Tuning a nanobody against lactoylglutathione lyase

A tyrosine on one strand of lactoylglutathione lyase from Chloroflexota offers a binder both a ring to lie against and a hydroxyl to hydrogen bond with. The same site includes several methionines and a glutamate, and the binder here is a nanobody. All structures are computed rather than measured, and each mutation's effect is inferred from how a predictive model scores the interface.

Target sequence: MSKRNVVHVEIPAANVDAAAKFYQGLFGWKIQPVPEMNYTMWEAADGTGGGIPEVNADNPAGQVLVYIASDDIEADLKKVEQLGGKVLHPKTEIPGMGWFGILKDPTGNVLGLYTSMNPDFNK

Starting nanobody: QLQLVESGGGLVQAGGSLRLSCTASGFFFYMGWFRQGPGKEREFVASISFVFDRTNYADSVKGRFTISRDNAKNTLYLQMNSLKSEDTAVYYCAATPDIFRRRPTRRSQFNYWGKGTRVTVSS

In silico complex, binder last:
């Protein structure tokens, strides 16, 4: 059963290199491009981490996206609608990793959901 | 399909050294080694992330074993020094592409497994 923990935090940037230098200087994060994924990752000393996506429609400037662990993204997204939120992205595969979904809560905040293809991800 | 192929096992005398290799056919963000001794459960040995030089070692091997990774060759290594008879086991390469799982150390947290390579340490 999912712990409902934060598993990944995306901080979008119009200039990814500039953002990386900023957070490296401010927090001492390790930040590196991963060319195999076309994606820049950051990690704090305790292992907390995420990415710095280039600004796009799904990651607009100013929208830090926190991903919460989910055991059943479709069930969670249905409950989002029942609770007065909106589904922004349905369950969508991340090849080789798992699935994500994106929701907007009733107050306007956007959050992500993530389910690993490994059924024991949070066990 | 994603595959892991181990090599480098064999017979070695106590106090000796051996280097294991594991070649991957696809991208895995975390890779690691597990081992299973006679009549025992499979146990964690070491893991490494694709970036950040993040390694983790079981206490029983820390200081004697070194995990490393050649990302260009998509190959994982385990340098085993100062071998003891209790290091006798089948050694398994394990991997997951999942960047949302931090510091995987349990067998249930890895999706992909090699067939294993046998290491026998004689006294």
């Amino acid at each position: 059963m999912s712990k409902r923990n934060v598993v990944h935090v995306e901080i979008p940037a119009a200039n990814v290199d500039a953002a990386a230098k900023f957070y490296q200087g401010l927090f001492g994060w390790k930040i590196q491009p991963v060319p195999e994924m076309n994606y820049t990752m950051w990690e704090a000393a305790d292992g907390t981490g995420g990415g710095i996506p280039e600004v796009n429609a799904d990651n607009p400037a100013g929208q830090v996206l926190v991903y919460i662990a989910s055991d059943d993204i479709e069930a969670d997204l249905k409950k989002v609608e029942q609770l007065g939120g909106k589904v922004l992205h349905p369950k969508t595969e991340i090849p080789g990793m798992g699935w994500f979904g994106i929701l907007k809560d009733p107050t306007g905040n956007v959050l992500g959901l993530y389910t690993s293809m490994n059924p024991d991800f949070n066990k | 399909q994603l595959q892991l192929v181990e090599s480098g096992g064999g017979l070695v005398q106590a106090g000796g050294s051996l280097r294991l290799s594991c070649t991957a056919s696809g991208f895995f963000f975390y890779m690691g080694w597990f081992r299973q001794g006679p009549g025992k459960e499979r146990e964690f040995v070491a893991s490494i992330s694709f970036v950040f030089d993040r390694t983790n070692y079981a206490d029983s091997v820390k200081g004697r074993f070194t995990i490393s990774r050649d990302n260009a060759k998509n190959t994982l290594y385990l340098q085993m020094n100062s071998l003891k008879s209790e290091d006798t086991a089948v050694y398994y390469c394990a991997a997951t592409p999942d960047i949302f799982r931090r510091r995987p150390t349990r067998r249930s947290q890895f999706n992909y497994w090699g067939k294993g390579t046998r290491v026998t340490v004689s006294s």

Numbering runs sequentially along each chain, without an antibody scheme. At the start, binder D98 hydrogen bonds to that tyrosine, target Y114, while binder I99 and F100 lie against largely hydrophobic side chains. Binder F52 covers the strands around target M41, and binder R54 forms a salt bridge with target E43. Each variant is made from, and compared with, the best nanobody so far, called the parent sequence.

Mutating S to N at position 49 improves predicted binding. The serine has no steady contact, and the asparagine only grazes target E43. Binder F50 meanwhile leaves target V34 and E36, and binder F52 loses a backbone hydrogen bond to target Q32, so the contacts do not explain the gain. N49 joins the parent sequence.

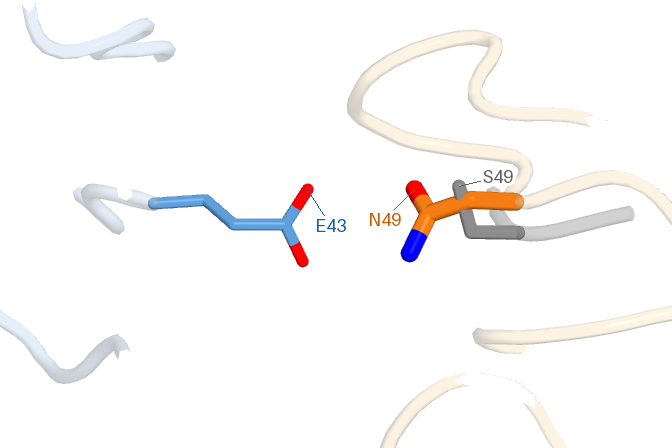
S to N at position 49 beside target E43, with the old side chain gray, the new one orange and the target blue. Only one of the repeated predictions is pictured each time, with dashes for its possible hydrogen bonds; the text counts only contacts that most of the models share.

With D to F at position 98, the modelled interaction gets much weaker. The aspartate hydrogen bonds to target Y114 and S116, whereas the variant cannot be placed reliably on the target. A bulky ring with no polar group probably cannot satisfy those two hydroxyls. D98 stays.

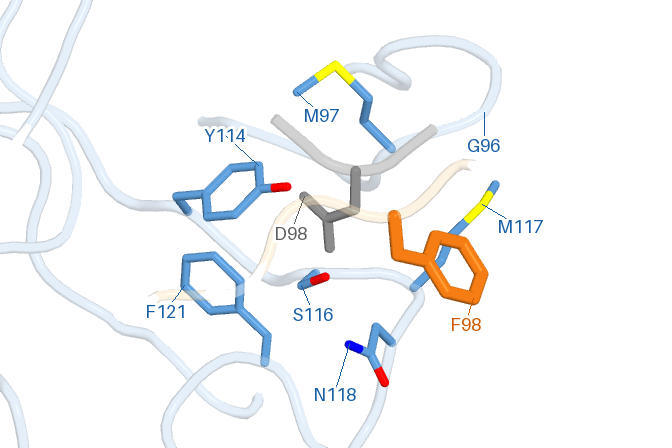
D to F at position 98 among target Y114, S116, N118 and F121.

The variant with F to M at position 100 is far inferior by the score. Both side chains touch target H8 and Y114, but methionine trades target Y67, I94 and M97 for V7 and F121. This hydrophobic patch seems to prefer a broad, rigid ring to a flexible chain, and F100 is retained.

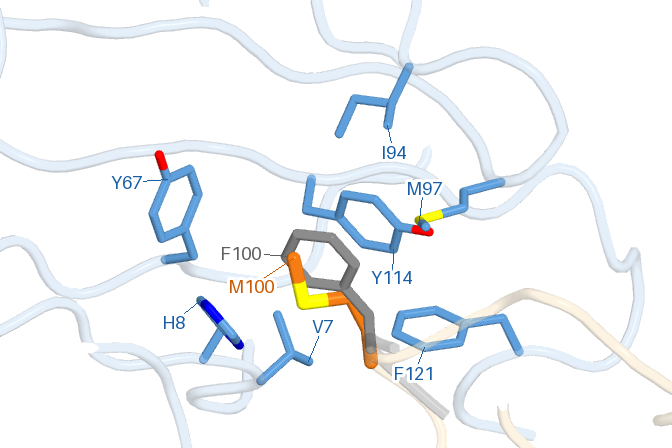
F to M at position 100 among target H8, Y67, I94, M97 and Y114.

Changing D to G at position 53 makes the modelled interaction stronger. Neither residue holds a target contact, but neighbouring binder R54 no longer sits against the like-charged target K30. Glycine may let the loop settle more comfortably, an indirect effect at most. G53 is carried forward.

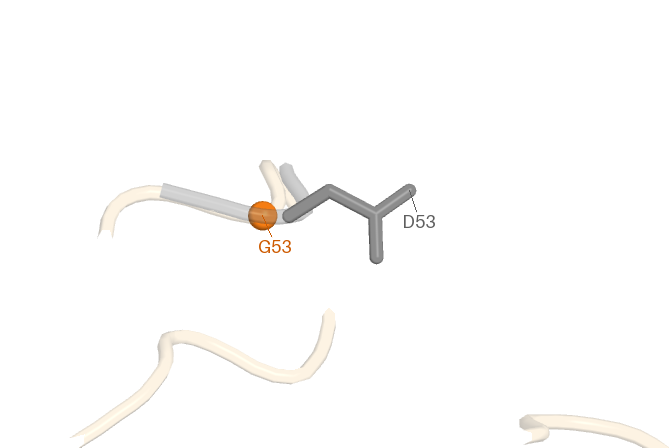
D to G at position 53, with no target residue near enough to draw.

Combining V to H at position 51, F to Q at position 52 and Q to N at position 109 sharply reduces predicted binding. In the parent sequence, V51 touches target Q32 and V34, F52 spans target K30, Q32 and M41 through E43, and Q109 meets target D120. The variant has no dependable pose and is dropped. Losing hydrophobic cover over the strands is a plausible cause, though no mutation is isolated.

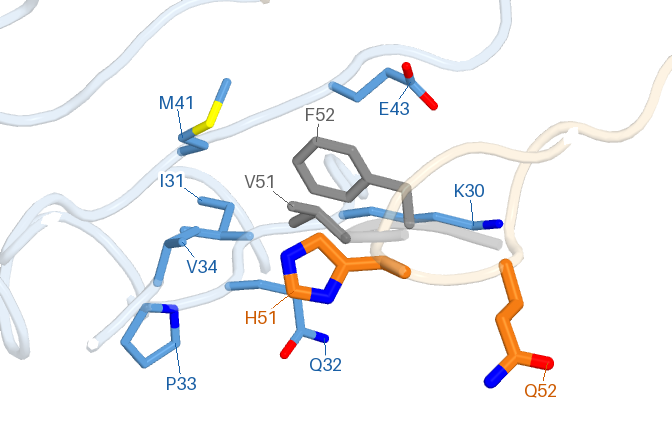
V to H at position 51 and F to Q at position 52, overlaid on the parent's pose near target Q32, V34 and M41.

A variant carrying F to R at position 27, F to V at position 100 and R to H at position 102 is far inferior by the score. Beforehand, F27 rests on target V34, E36 and M37, F100 occupies the hydrophobic patch, and R102 forms a salt bridge with target E43. Afterwards the nanobody's placement is uncertain, perhaps because two rings and a charge go at once. The parent sequence stands.

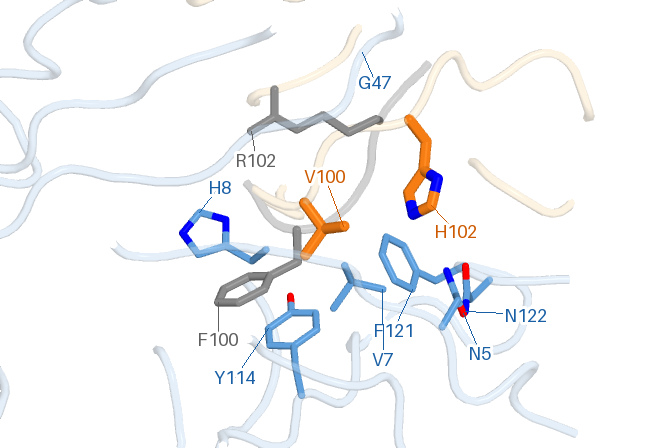
F to V at position 100 and R to H at position 102 near target V7, H8, G47 and Y114.

Together, F to S at position 27, R to Y at position 54 and R to Y at position 101 make the modelled interaction much weaker. Of the phenylalanine's partners, S27 only brushes target E36. Y54 still touches target E43 but lacks arginine's salt bridge and its hydrogen bonds to the backbone of target A44 and A45. Binder R102 and R106 also lose salt bridges. Y101 replaces glancing contacts with a hydrogen bond to target N118 and packing against F121, apparently too little to compensate. None of these mutations is kept.

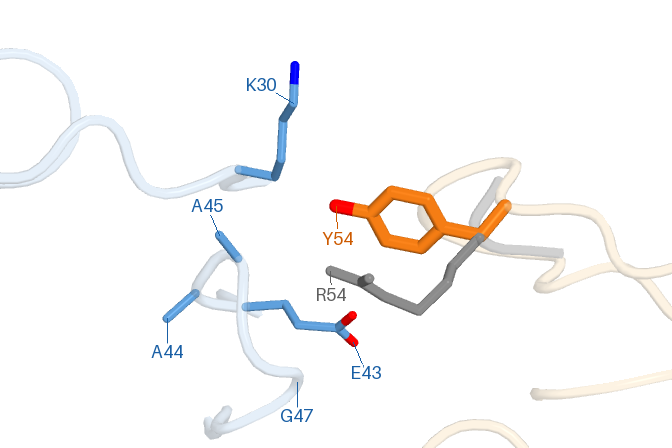
R to Y at position 54 near target E43, A44 and A45.

With F to T at position 28, Q to E at position 109 and N to D at position 111, predicted binding is improved. Position 28 has no steady contact either way, and position 109 exchanges packing against target D120 for a light touch on N118. Position 111 goes from resting against target N118 to hydrogen bonding with it, a natural role for a carboxylate. Binder R102 and R103 also gain bonds to the target backbone, although binder R54 loses one. The credit cannot be divided, and all three mutations enter the parent sequence.

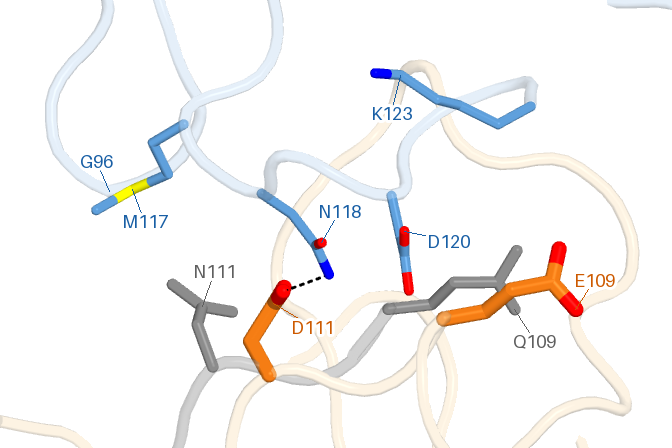
Q to E at position 109 and N to D at position 111 near target N118 and D120.

Mutating F to L at position 52 reduces predicted binding. Leucine reaches the same target residues plus I31, but the backbone hydrogen bond to target K30 disappears. New hydrogen bonds to target E43 elsewhere do not make up the difference. A flat ring may seat better across these strands, and F52 remains.

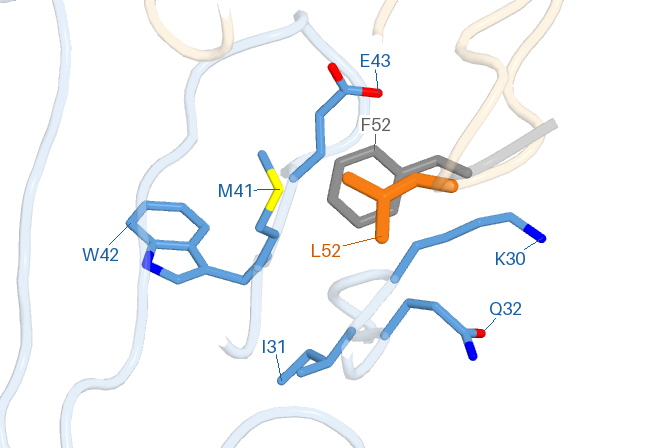
F to L at position 52 against target K30, Q32, M41 and E43.

The combination of F to D at position 27, F to Y at position 52 and R to H at position 101 is far inferior by the score. The original residues lie against target V34, E36 and M37, the strands around M41, and F121, respectively. No reliable pose emerges, and the variant is set aside. An aspartate near target E36 could be repelled, but the other mutations may matter as much.

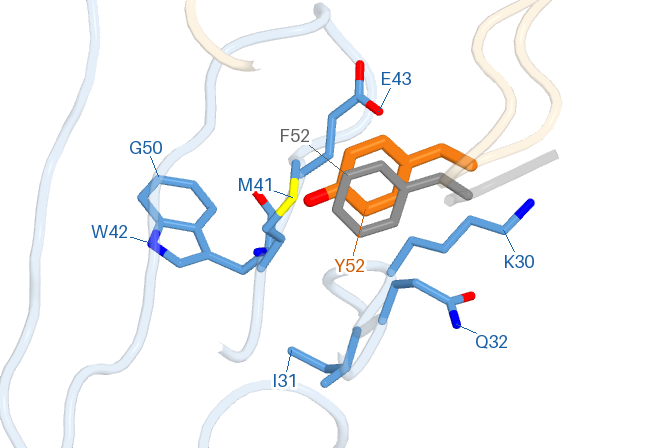
F to Y at position 52 near target K30, Q32, W42 and E43.

After a change of F to T at position 110, the modelled interaction gets weaker. Both residues merely skim target N118, while binder S108 loses its hydrogen bond to target D120. The ring may support the binder's own loop, and it stays.

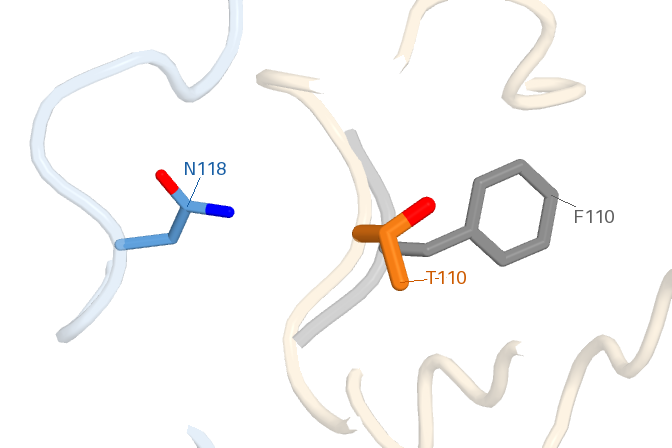
F to T at position 110 beside target N118.

Introducing Y to R at position 30, F to V at position 100 and R to S at position 103 greatly reduces predicted binding. In the parent sequence, Y30 hardly reaches target E43, F100 fills the hydrophobic patch, and R103 bonds to the backbone of target A45 and touches D46. The variant cannot be positioned with confidence and is discarded. Valine may be too small for the patch, though it is not tested alone.

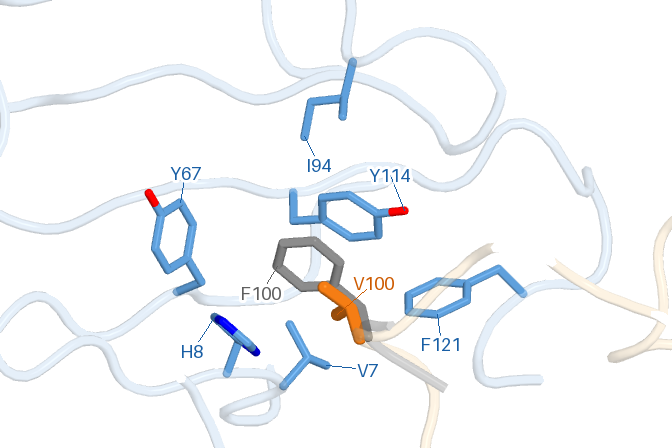
F to V at position 100 among target V7, Y67, I94 and Y114.

The mutation I to P at position 99 gives a far inferior variant by the score. Proline keeps isoleucine's contacts with target M41 and M97 but misses M37 and Y39. Its shorter reach and constrained backbone are likely reasons, and I99 is kept.

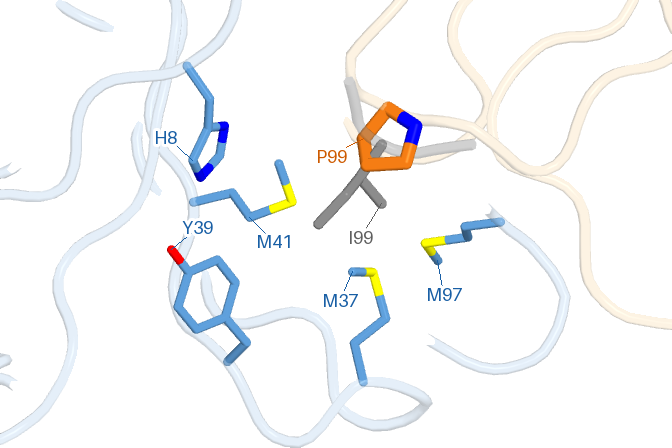
I to P at position 99 among target M37, Y39, M41 and M97.

With Y to N at position 30, N to R at position 49 and P to R at position 97, the modelled interaction becomes much weaker. Position 30 loses its faint contact with target E43, while position 49 turns a similar contact into a salt bridge. Position 97 still only grazes target G96 and M97. Binder F52 and R102 lose hydrogen bonds to target K30 and G47, suggesting that disturbed loops outweigh the new charge pair. The parent sequence is unchanged.

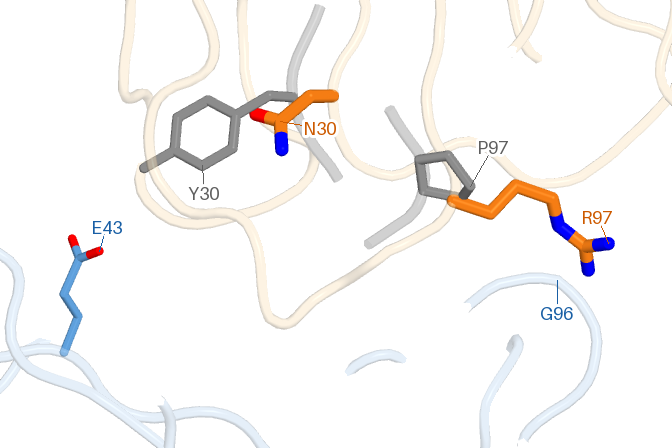
Y to N at position 30 and P to R at position 97 with target E43 and G96.

Changing F to A at position 110 strongly reduces predicted binding. The slight contact with target N118 vanishes, the pose shifts, and binder F100 and R103 lose their links to target V7 and A45. Alanine fares worse than threonine, which fits the idea that bulk here braces the loop. F110 stays.

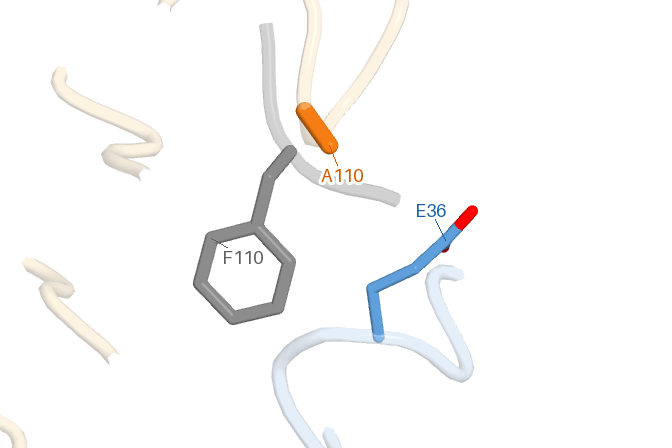
F to A at position 110, with the parent nanobody overlaid on the variant's pose and target E36 drawn.

The variant with D to I at position 111 is inferior by the score. Isoleucine rests against target M117 and N118 but cannot make aspartate's hydrogen bond to N118. That polar link appears to be worth more than the added packing, and D111 is retained.

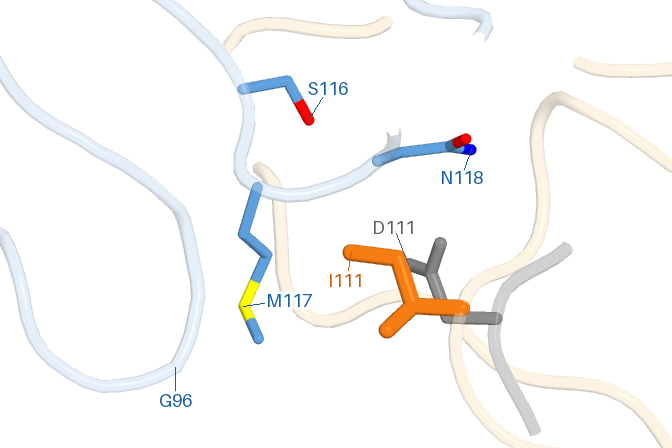
D to I at position 111 near target M117 and N118.

The best design overall carries F to T at position 28, S to N at position 49, D to G at position 53, Q to E at position 109 and N to D at position 111. It is far superior to the start by the score, and its interface is predicted with confidence.

Final nanobody: QLQLVESGGGLVQAGGSLRLSCTASGFTFYMGWFRQGPGKEREFVASINFVFGRTNYADSVKGRFTISRDNAKNTLYLQMNSLKSEDTAVYYCAATPDIFRRRPTRRSEFDYWGKGTRVTVSS

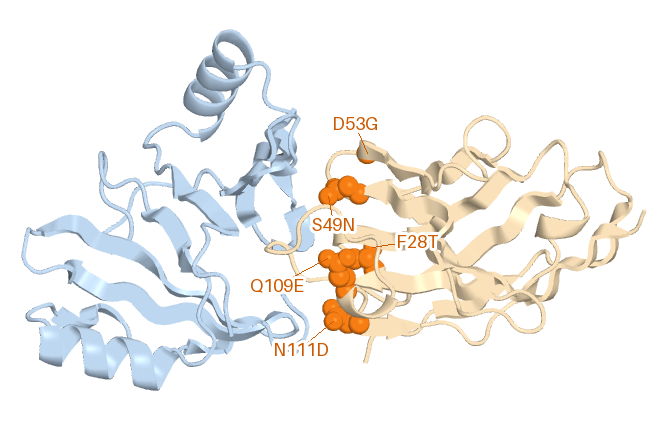
The final complex, with the target pale blue, the nanobody pale orange and side chains that differ from the start as orange spheres.

For this target, the predictions favor a core of three binder residues: aspartate at 98 for target Y114 and S116, isoleucine at 99 for the methionines and Y39, and phenylalanine at 100 for the patch around target Y67, I94 and Y114. They also prefer phenylalanine at 52 across the strands, a hydrogen-bonding aspartate at 111 facing target N118, and a bulky residue at 110 despite its scant contact. Asparagine at 49 and glycine at 53 help for less clear reasons.

Evidence from combined mutations is less direct, but it supports keeping binder F27 against target V34 and M37, binder R54 at target E43, and binder R102 and R103 along the target backbone. The changes to avoid, by these predictions, are shrinking the core hydrophobic side chains, replacing the hydrogen-bonding aspartates with nonpolar residues, and trimming a large residue merely because it hardly touches the target.